Nanobody mutations against a Pseudomonadota CHAP domain-containing protein

The target was a CHAP domain-containing protein from Pseudomonadota: MADPINETAARIIAACESNWDAWKSDCSGFLKAVASDLGVLLQGNANAIGNYLENAADWQNLGTDKATAQMRANSGMLVVGSLNASGHGHVVVIVATDAAHVQPVGYWGRFGSVGRKNTTINYSWNNADLAQVKFYARTIF

The starting nanobody, numbered sequentially rather than by an antibody scheme: EVQLVESGGGVVQPGGSLRLSCVASRIPISRLFVAWYRQTPGNQRDWLATIINDSLLLYADSVKGRFTVSRDNAKNTVYLQMNSLRPEDTALYYCRDLKSDYWGQGTLVTVSS

This is the structural model for those sequences.
Amino acid sequence: MADPINETAARIIAACESNWDAWKSDCSGFLKAVASDLGVLLQGNANAIGNYLENAADWQNLGTDKATAQMRANSGMLVVGSLNASGHGHVVVIVATDAAHVQPVGYWGRFGSVGRKNTTINYSWNNADLAQVKFYARTIF
Amino acid sequence: EVQLVESGGGVVQPGGSLRLSCVASRIPISRLFVAWYRQTPGNQRDWLATIINDSLLLYADSVKGRFTVSRDNAKNTVYLQMNSLRPEDTALYYCRDLKSDYWGQGTLVTVSS
Repeated sequence: MADPINETAARIIAACESNWDAWKSDCSGFLKAVASDLGVLLQGNANAIGNYLENAADWQNLGTDKATAQMRANSGMLVVGSLNASGHGHVVVIVATDAAHVQPVGYWGRFGSVGRKNTTINYSWNNADLAQVKFYARTIF
Repeated sequence: EVQLVESGGGVVQPGGSLRLSCVASRIPISRLFVAWYRQTPGNQRDWLATIINDSLLLYADSVKGRFTVSRDNAKNTVYLQMNSLRPEDTALYYCRDLKSDYWGQGTLVTVSS
């Protein structure tokens, strides 16, 4: 059974939908635009954001714990999935869902292509990379 | 400057159904993210449901399966269909635009046992 959803989780999804058309081809740009609408400043590219989040005091480092990441998103926290890579890394926004999934549900832009919205993050990374994705959560509002 | 007006409240028996309307003016409803809330005397407003678009609907656990949010863009209206009503659903029901934080005036639903 999916974790309970609160009103703040709906606002995060709204921010993702509002920023989709402008940022669907830019993973860090999409995340920064969504965060900005929610009153959170993030800067730099995906690798820079990942490095920042790892040590940021106002973000909870969830490690690779996918179940907790989904639970935090359902509870109305801003949740970011991040994996650094040579060249450029990748970041996703995890969002609330009322359905049970093995993988967290998210939105992301994709540099040089088009990201995906409101779907499981196994579409964002291959299986080996997916196992390495780190999650970070913070309160908003 | 959006404006929202709720309607459709009334008195209904337990187990009955009621459809509330939230009519928007000055801004097309398709540009709004509309949420429904309810309030009983002495309590804070409880969130019930949000419609972001026709395929992206979110519900509080307390009403999931009984309440359905929908919209009709041609009528500039968001609906809350309430089924299997219970006495504890008695409340003042509000719609709210999440972008502007505008609240409607509310419509009263009474479920009499």

Nothing was measured experimentally; all structures and binding effects were predicted by computation.

The first mutant, L58Y, was flagged as probably tighter in predicted binding than the starting design. In the binder's CDR2, L58 had rested against target A10 and I13, both in a helix. Tyrosine kept those contacts and also reached target I5 in the preceding loop, so its ring may have covered more of this hydrophobic patch. Elsewhere, binder F33 gained target S18, while binder W47 lost target I5, binder L56 lost target I13, and binder K64 lost its hydrogen bond to the backbone of target D98. L58Y was carried forward.

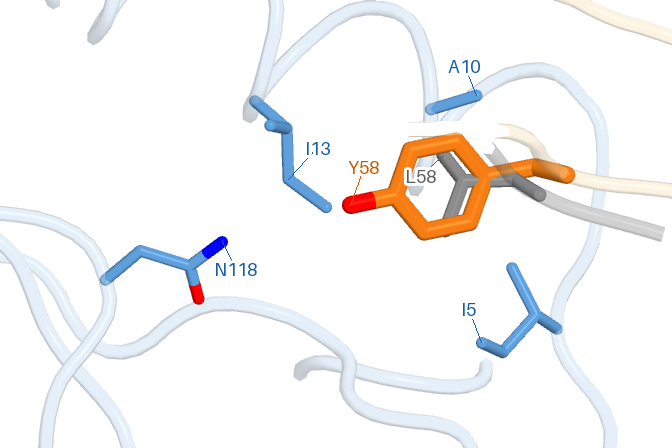
L58Y beside target I5, A10, I13 and N118, with the old side chain in gray, the new one in orange and target residues in blue. These views use one predicted model apiece and draw its polar contacts as dashes; a bond that most other predictions lack is treated as absent in the text.

Versus the running best, the L56N/Y58N mutant was predicted to be a far weaker binder. Binder L56 had lain against target E17, and binder Y58 against target I5, A10 and I13. With asparagine at both CDR2 positions, the nanobody could not be placed reliably on the target. Small polar amides were plausibly poor substitutes for two largely nonpolar side chains, though this mutant could not separate their effects. Neither was kept.

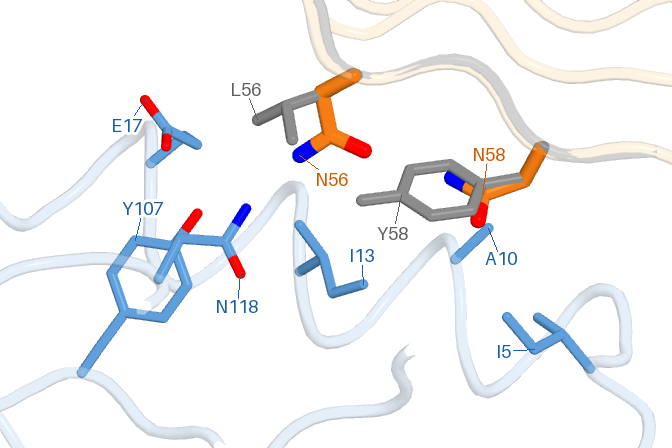
L56N/Y58N laid onto the earlier design's pose, with target I5, A10, I13, E17, Y107 and N118.

Our model estimated that L56I greatly diminished binding. Leucine had contacted target E17, whereas its isomer gave no dependable arrangement of the complex. Isoleucine branches closer to the backbone, which may have suited this part of CDR2 poorly, but there were no trustworthy new contacts to confirm that. L56 stayed.

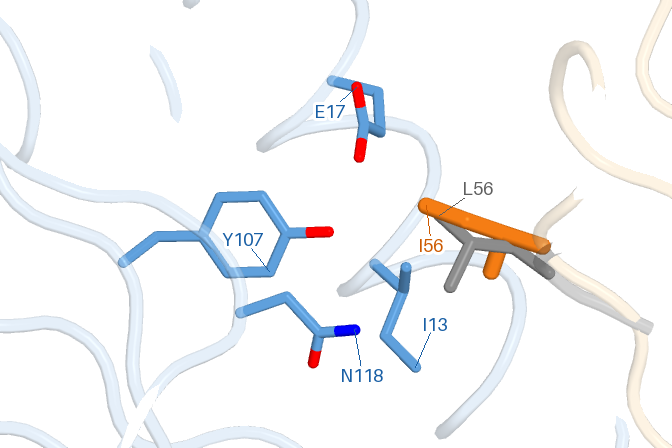
L56I with target I13, E17, Y107 and N118.

Binding by the L98I mutant was predicted to surpass that of the running best. In CDR3, leucine had pressed against target R11, while isoleucine only grazed it. The lighter contact did not explain the improvement. L98I joined L58Y in the running best.

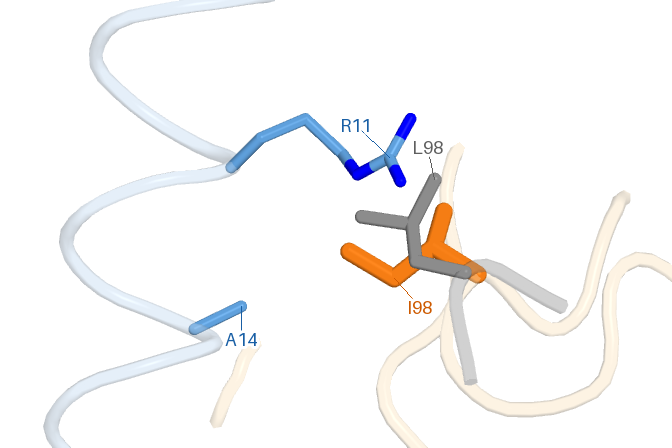
L98I with target R11 and A14.

The reversion Y58L was flagged by the model as probably looser than the running best. Leucine held on to target A10 and I13 but no longer reached I5, and the return of binder L56 to target I13 did not compensate. This mirrored the first mutant and suggested that tyrosine's longer reach was useful in this background. Y58 was retained.

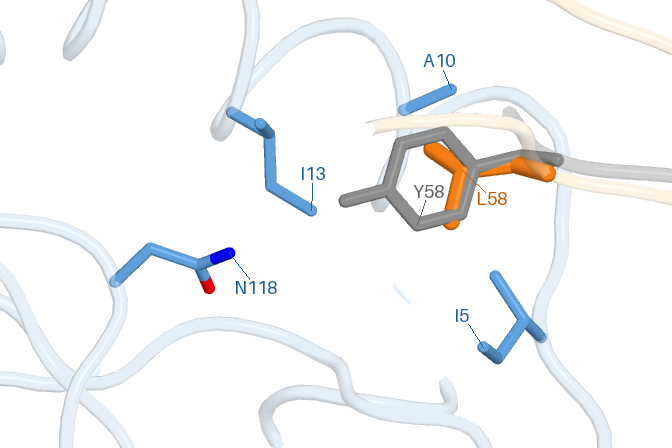
Y58L with target I5, A10, I13 and N118.

Against the running best, the D101P mutant was predicted to be the stronger binder. In the starting design, this CDR3 aspartate had formed a salt bridge with target R11, but by now it had no persistent target contact, and proline made none either. Proline restricts the backbone and removed a negative charge here, so an indirect effect on the loop was possible, although the contacts offered no explanation. The running best became L58Y/L98I/D101P.

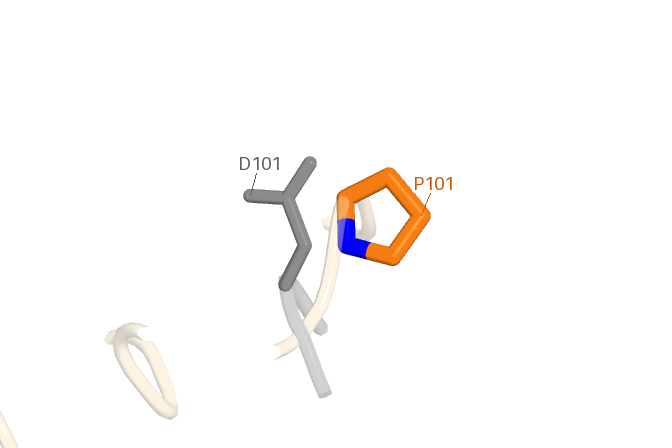
D101P with the old binder laid onto the new pose and no target residue near enough to draw.

The model estimated that S55D left binding essentially unchanged. Neither serine nor aspartate at this CDR2 position engaged the target consistently, so the added charge probably had little nearby to attract or repel. The mutation was not adopted.

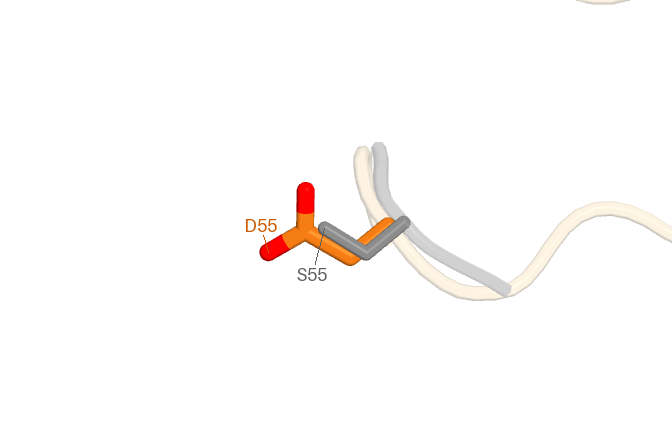
S55D, with no target residue close enough to be shown.

Computed binding by the N53Y mutant trailed far behind that of the running best. Binder N53, in CDR2, had only brushed target E17, yet with tyrosine there the complex had no reliable structure. The bulky ring may have crowded the edge of the interface or disturbed the loop; a light contact did not guarantee room for a larger residue. N53Y was dropped.

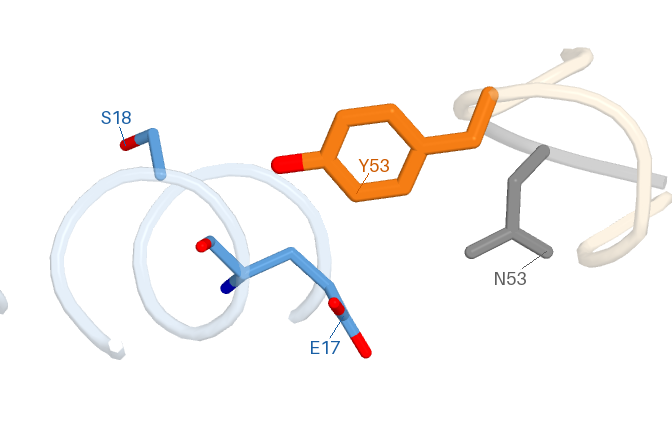
N53Y with target E17 and S18.

R96W was flagged as much looser in predicted binding than the running best. Binder R96, in CDR3, had formed a salt bridge with target E7 while sitting near the like charge of target R11. Tryptophan made no lasting contact with the target. The salt bridge therefore appeared to be worth much more than any relief from repulsion, though a poor fit of the large ring could also have contributed. R96 stayed.

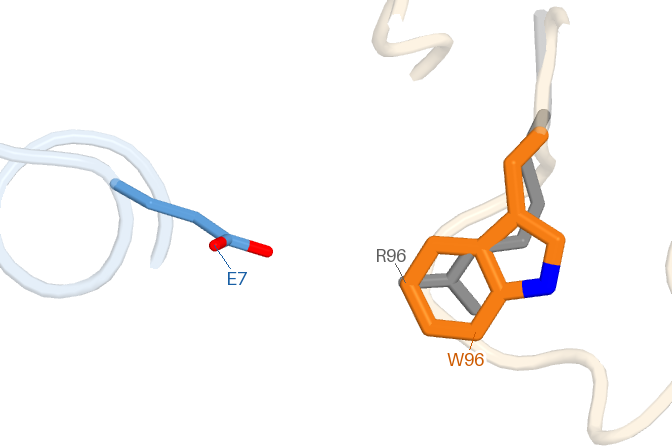
R96W with target E7.

Compared with the running best, the Y58F mutant was expected to be the weaker binder. Phenylalanine met the same target residues as tyrosine, I5, A10 and I13, and binder K99 even gained a hydrogen bond to target S18. The tyrosine hydroxyl thus seemed to matter in a way the contacts did not reveal, and reaching I5 could not be the whole explanation for tyrosine's advantage. Y58F was not kept.

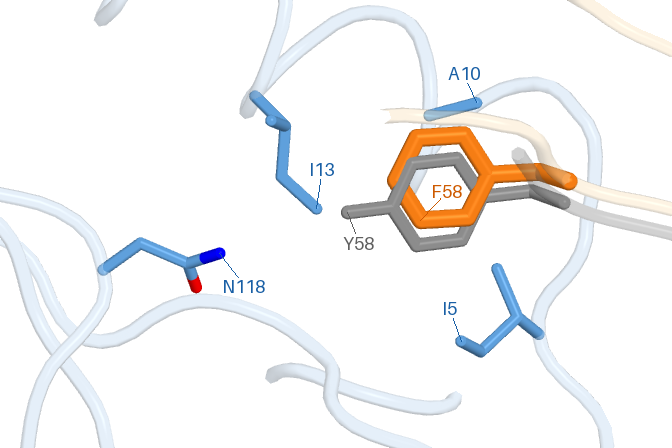
Y58F with target I5, A10, I13 and N118.

Our model estimated that L56M diminished binding. Methionine lay against target E17 as leucine had, and binder F33 picked up E17 too, so no lost contact accounted for the decline. One possibility was that the more flexible methionine cost more to hold in place. Leucine was retained.

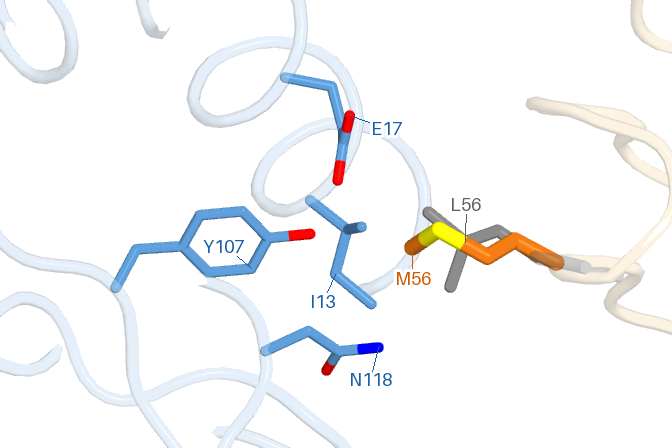
L56M with target I13, E17, Y107 and N118.

Modelled binding by the T50F mutant fell short of that of the running best. Both threonine and phenylalanine at this CDR2 position sat against target A10. With the larger residue present, however, binder Y58 lost A10 and gained a hydrogen bond to target N118. The new ring had probably displaced its neighbour from the helix, and the hydrogen bond did not make up the difference. T50 stayed.

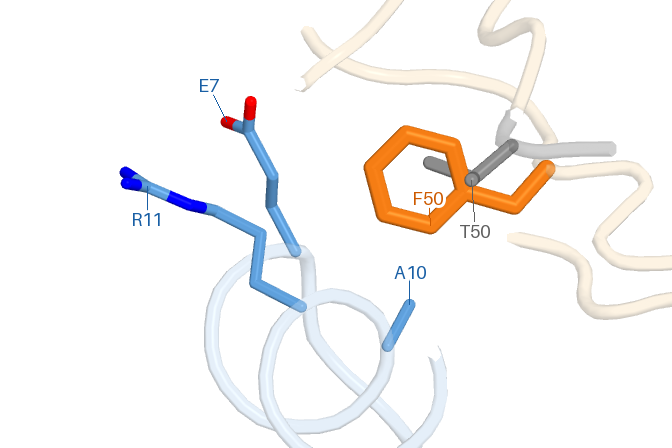
T50F with target E7, A10 and R11.

The prediction flagged F33L/I98V as probably looser than the running best. In CDR1, F33 had covered target A14 and S18, whereas leucine reached only A14. In CDR3, I98 had skimmed target R11 and A14, whereas valine settled against R11. The salt bridge from binder R96 to target E7 also disappeared, a plausible cause of the decline that could not be assigned to either mutation alone. Both were discarded.

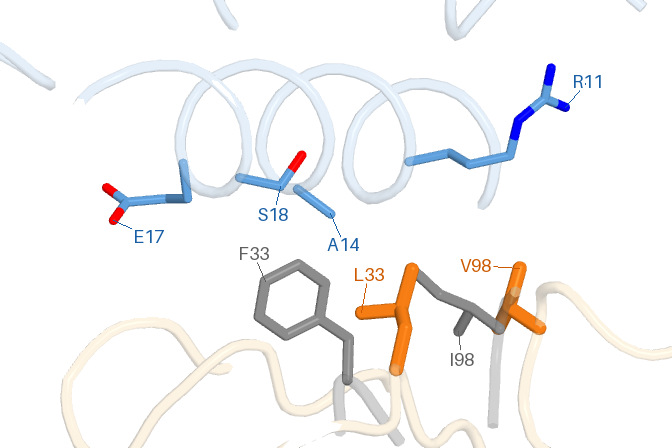
F33L/I98V with target R11, A14, E17 and S18.

Versus the running best, the N53T/Y58L mutant was predicted to be the stronger binder. Threonine, like asparagine, made only glancing contact with target E17, but leucine at 58 now reached target I5 as well as A10 and I13. Binder W47 regained target I5, binder I52 added target A10, and binder L56 returned to target I13 while leaving E17. Binder F33 lost target S18.

These shifts suggested a closer seating on the target's hydrophobic patch. Because Y58L alone had been unfavourable earlier, T53 may have changed how CDR2 presented the leucine. However, N53T was never tried alone and D101P had arrived in between, so the credit belonged to the pair. Both mutations were carried forward.

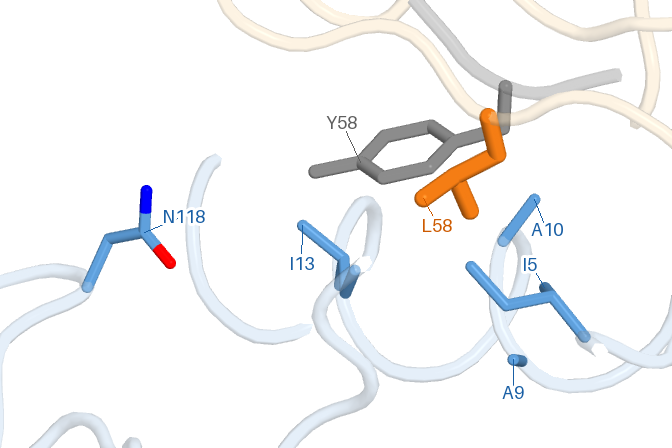
The Y58L mutation of N53T/Y58L, with target I5, A9, A10, I13 and N118.

The model estimated that F33L, this time alone, sharply diminished binding. Leucine kept phenylalanine's contact with target A14 and added R11. Binder T53 and L56 settled against target E17 and binder I98 reached target E7, but the framework residues W47 and D61 lost target E7 and P4, respectively. The aromatic ring may have helped set the angle at which the whole nanobody met the target, a role the added contacts apparently did not replace. F33 was retained.

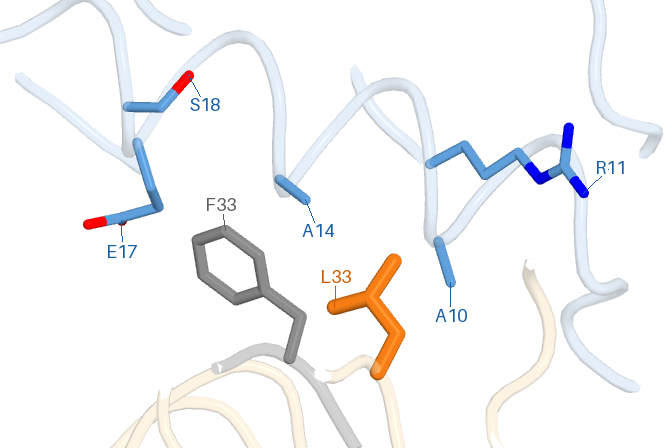
F33L with target A10, R11, A14, E17 and S18.

Binding by the L56F mutant was predicted to trail that of the running best. Phenylalanine touched target I13 and N118 just as leucine had, and binder F33 gained target E17. However, binder I52 lost target A10 and binder L58 lost target I5, suggesting that the ring was accommodated at its neighbours' expense. L56F was not adopted.

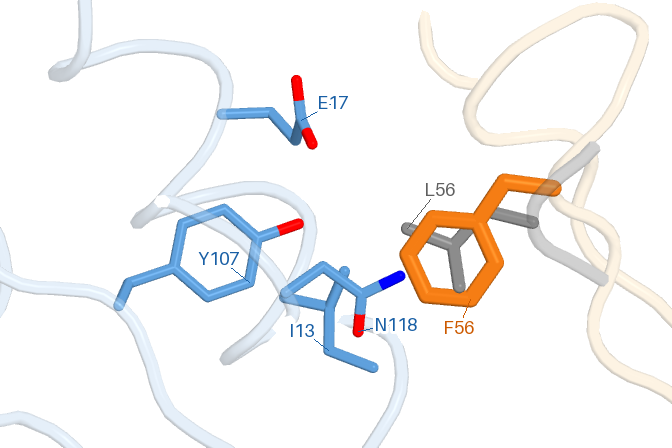
L56F with target I13, E17, Y107 and N118.

The best design overall was N53T/L98I/D101P, with position 58 back at its original leucine. It had a confidently modelled interface and was predicted to bind far better than the starting nanobody.

Its sequence was: EVQLVESGGGVVQPGGSLRLSCVASRIPISRLFVAWYRQTPGNQRDWLATIITDSLLLYADSVKGRFTVSRDNAKNTVYLQMNSLRPEDTALYYCRDIKSPYWGQGTLVTVSS

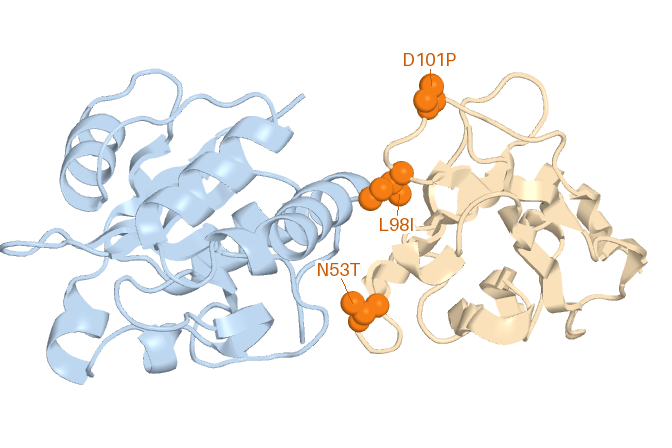
The whole final complex, with the target in pale blue, the binder in pale orange and the side chains changed by N53T/L98I/D101P as orange spheres.

Taken together, the predictions favoured a closely fitted, mostly nonpolar surface over target I5, A10, I13 and A14. Binder T50, I52, L56 and L58 supplied much of it, flanked by F33 on target A14, W47 on target I5 and E7, and D61 on target P4. The polar anchor was target E7, held by a salt bridge from binder R96 and a hydrogen bond from binder Y37. The roles of binder Y37, W47, I52 and D61 rested on modelled contacts alone, since none was mutated.

On the binder, the predictions favoured the aromatic ring at 33, a small residue at 50, leucine at 56 and arginine at 96. Position 58 did best as tyrosine alongside N53, but leucine paired with T53 did better still. Isoleucine at 98 and proline at 101 helped for reasons the contacts left open, and 55 tolerated aspartate. The predictions argued against bulky aromatics at 50, 53, 56 and 96, against asparagine at 56 and 58 together, against even conservative replacements for L56, and against changes that broke the salt bridge to target E7.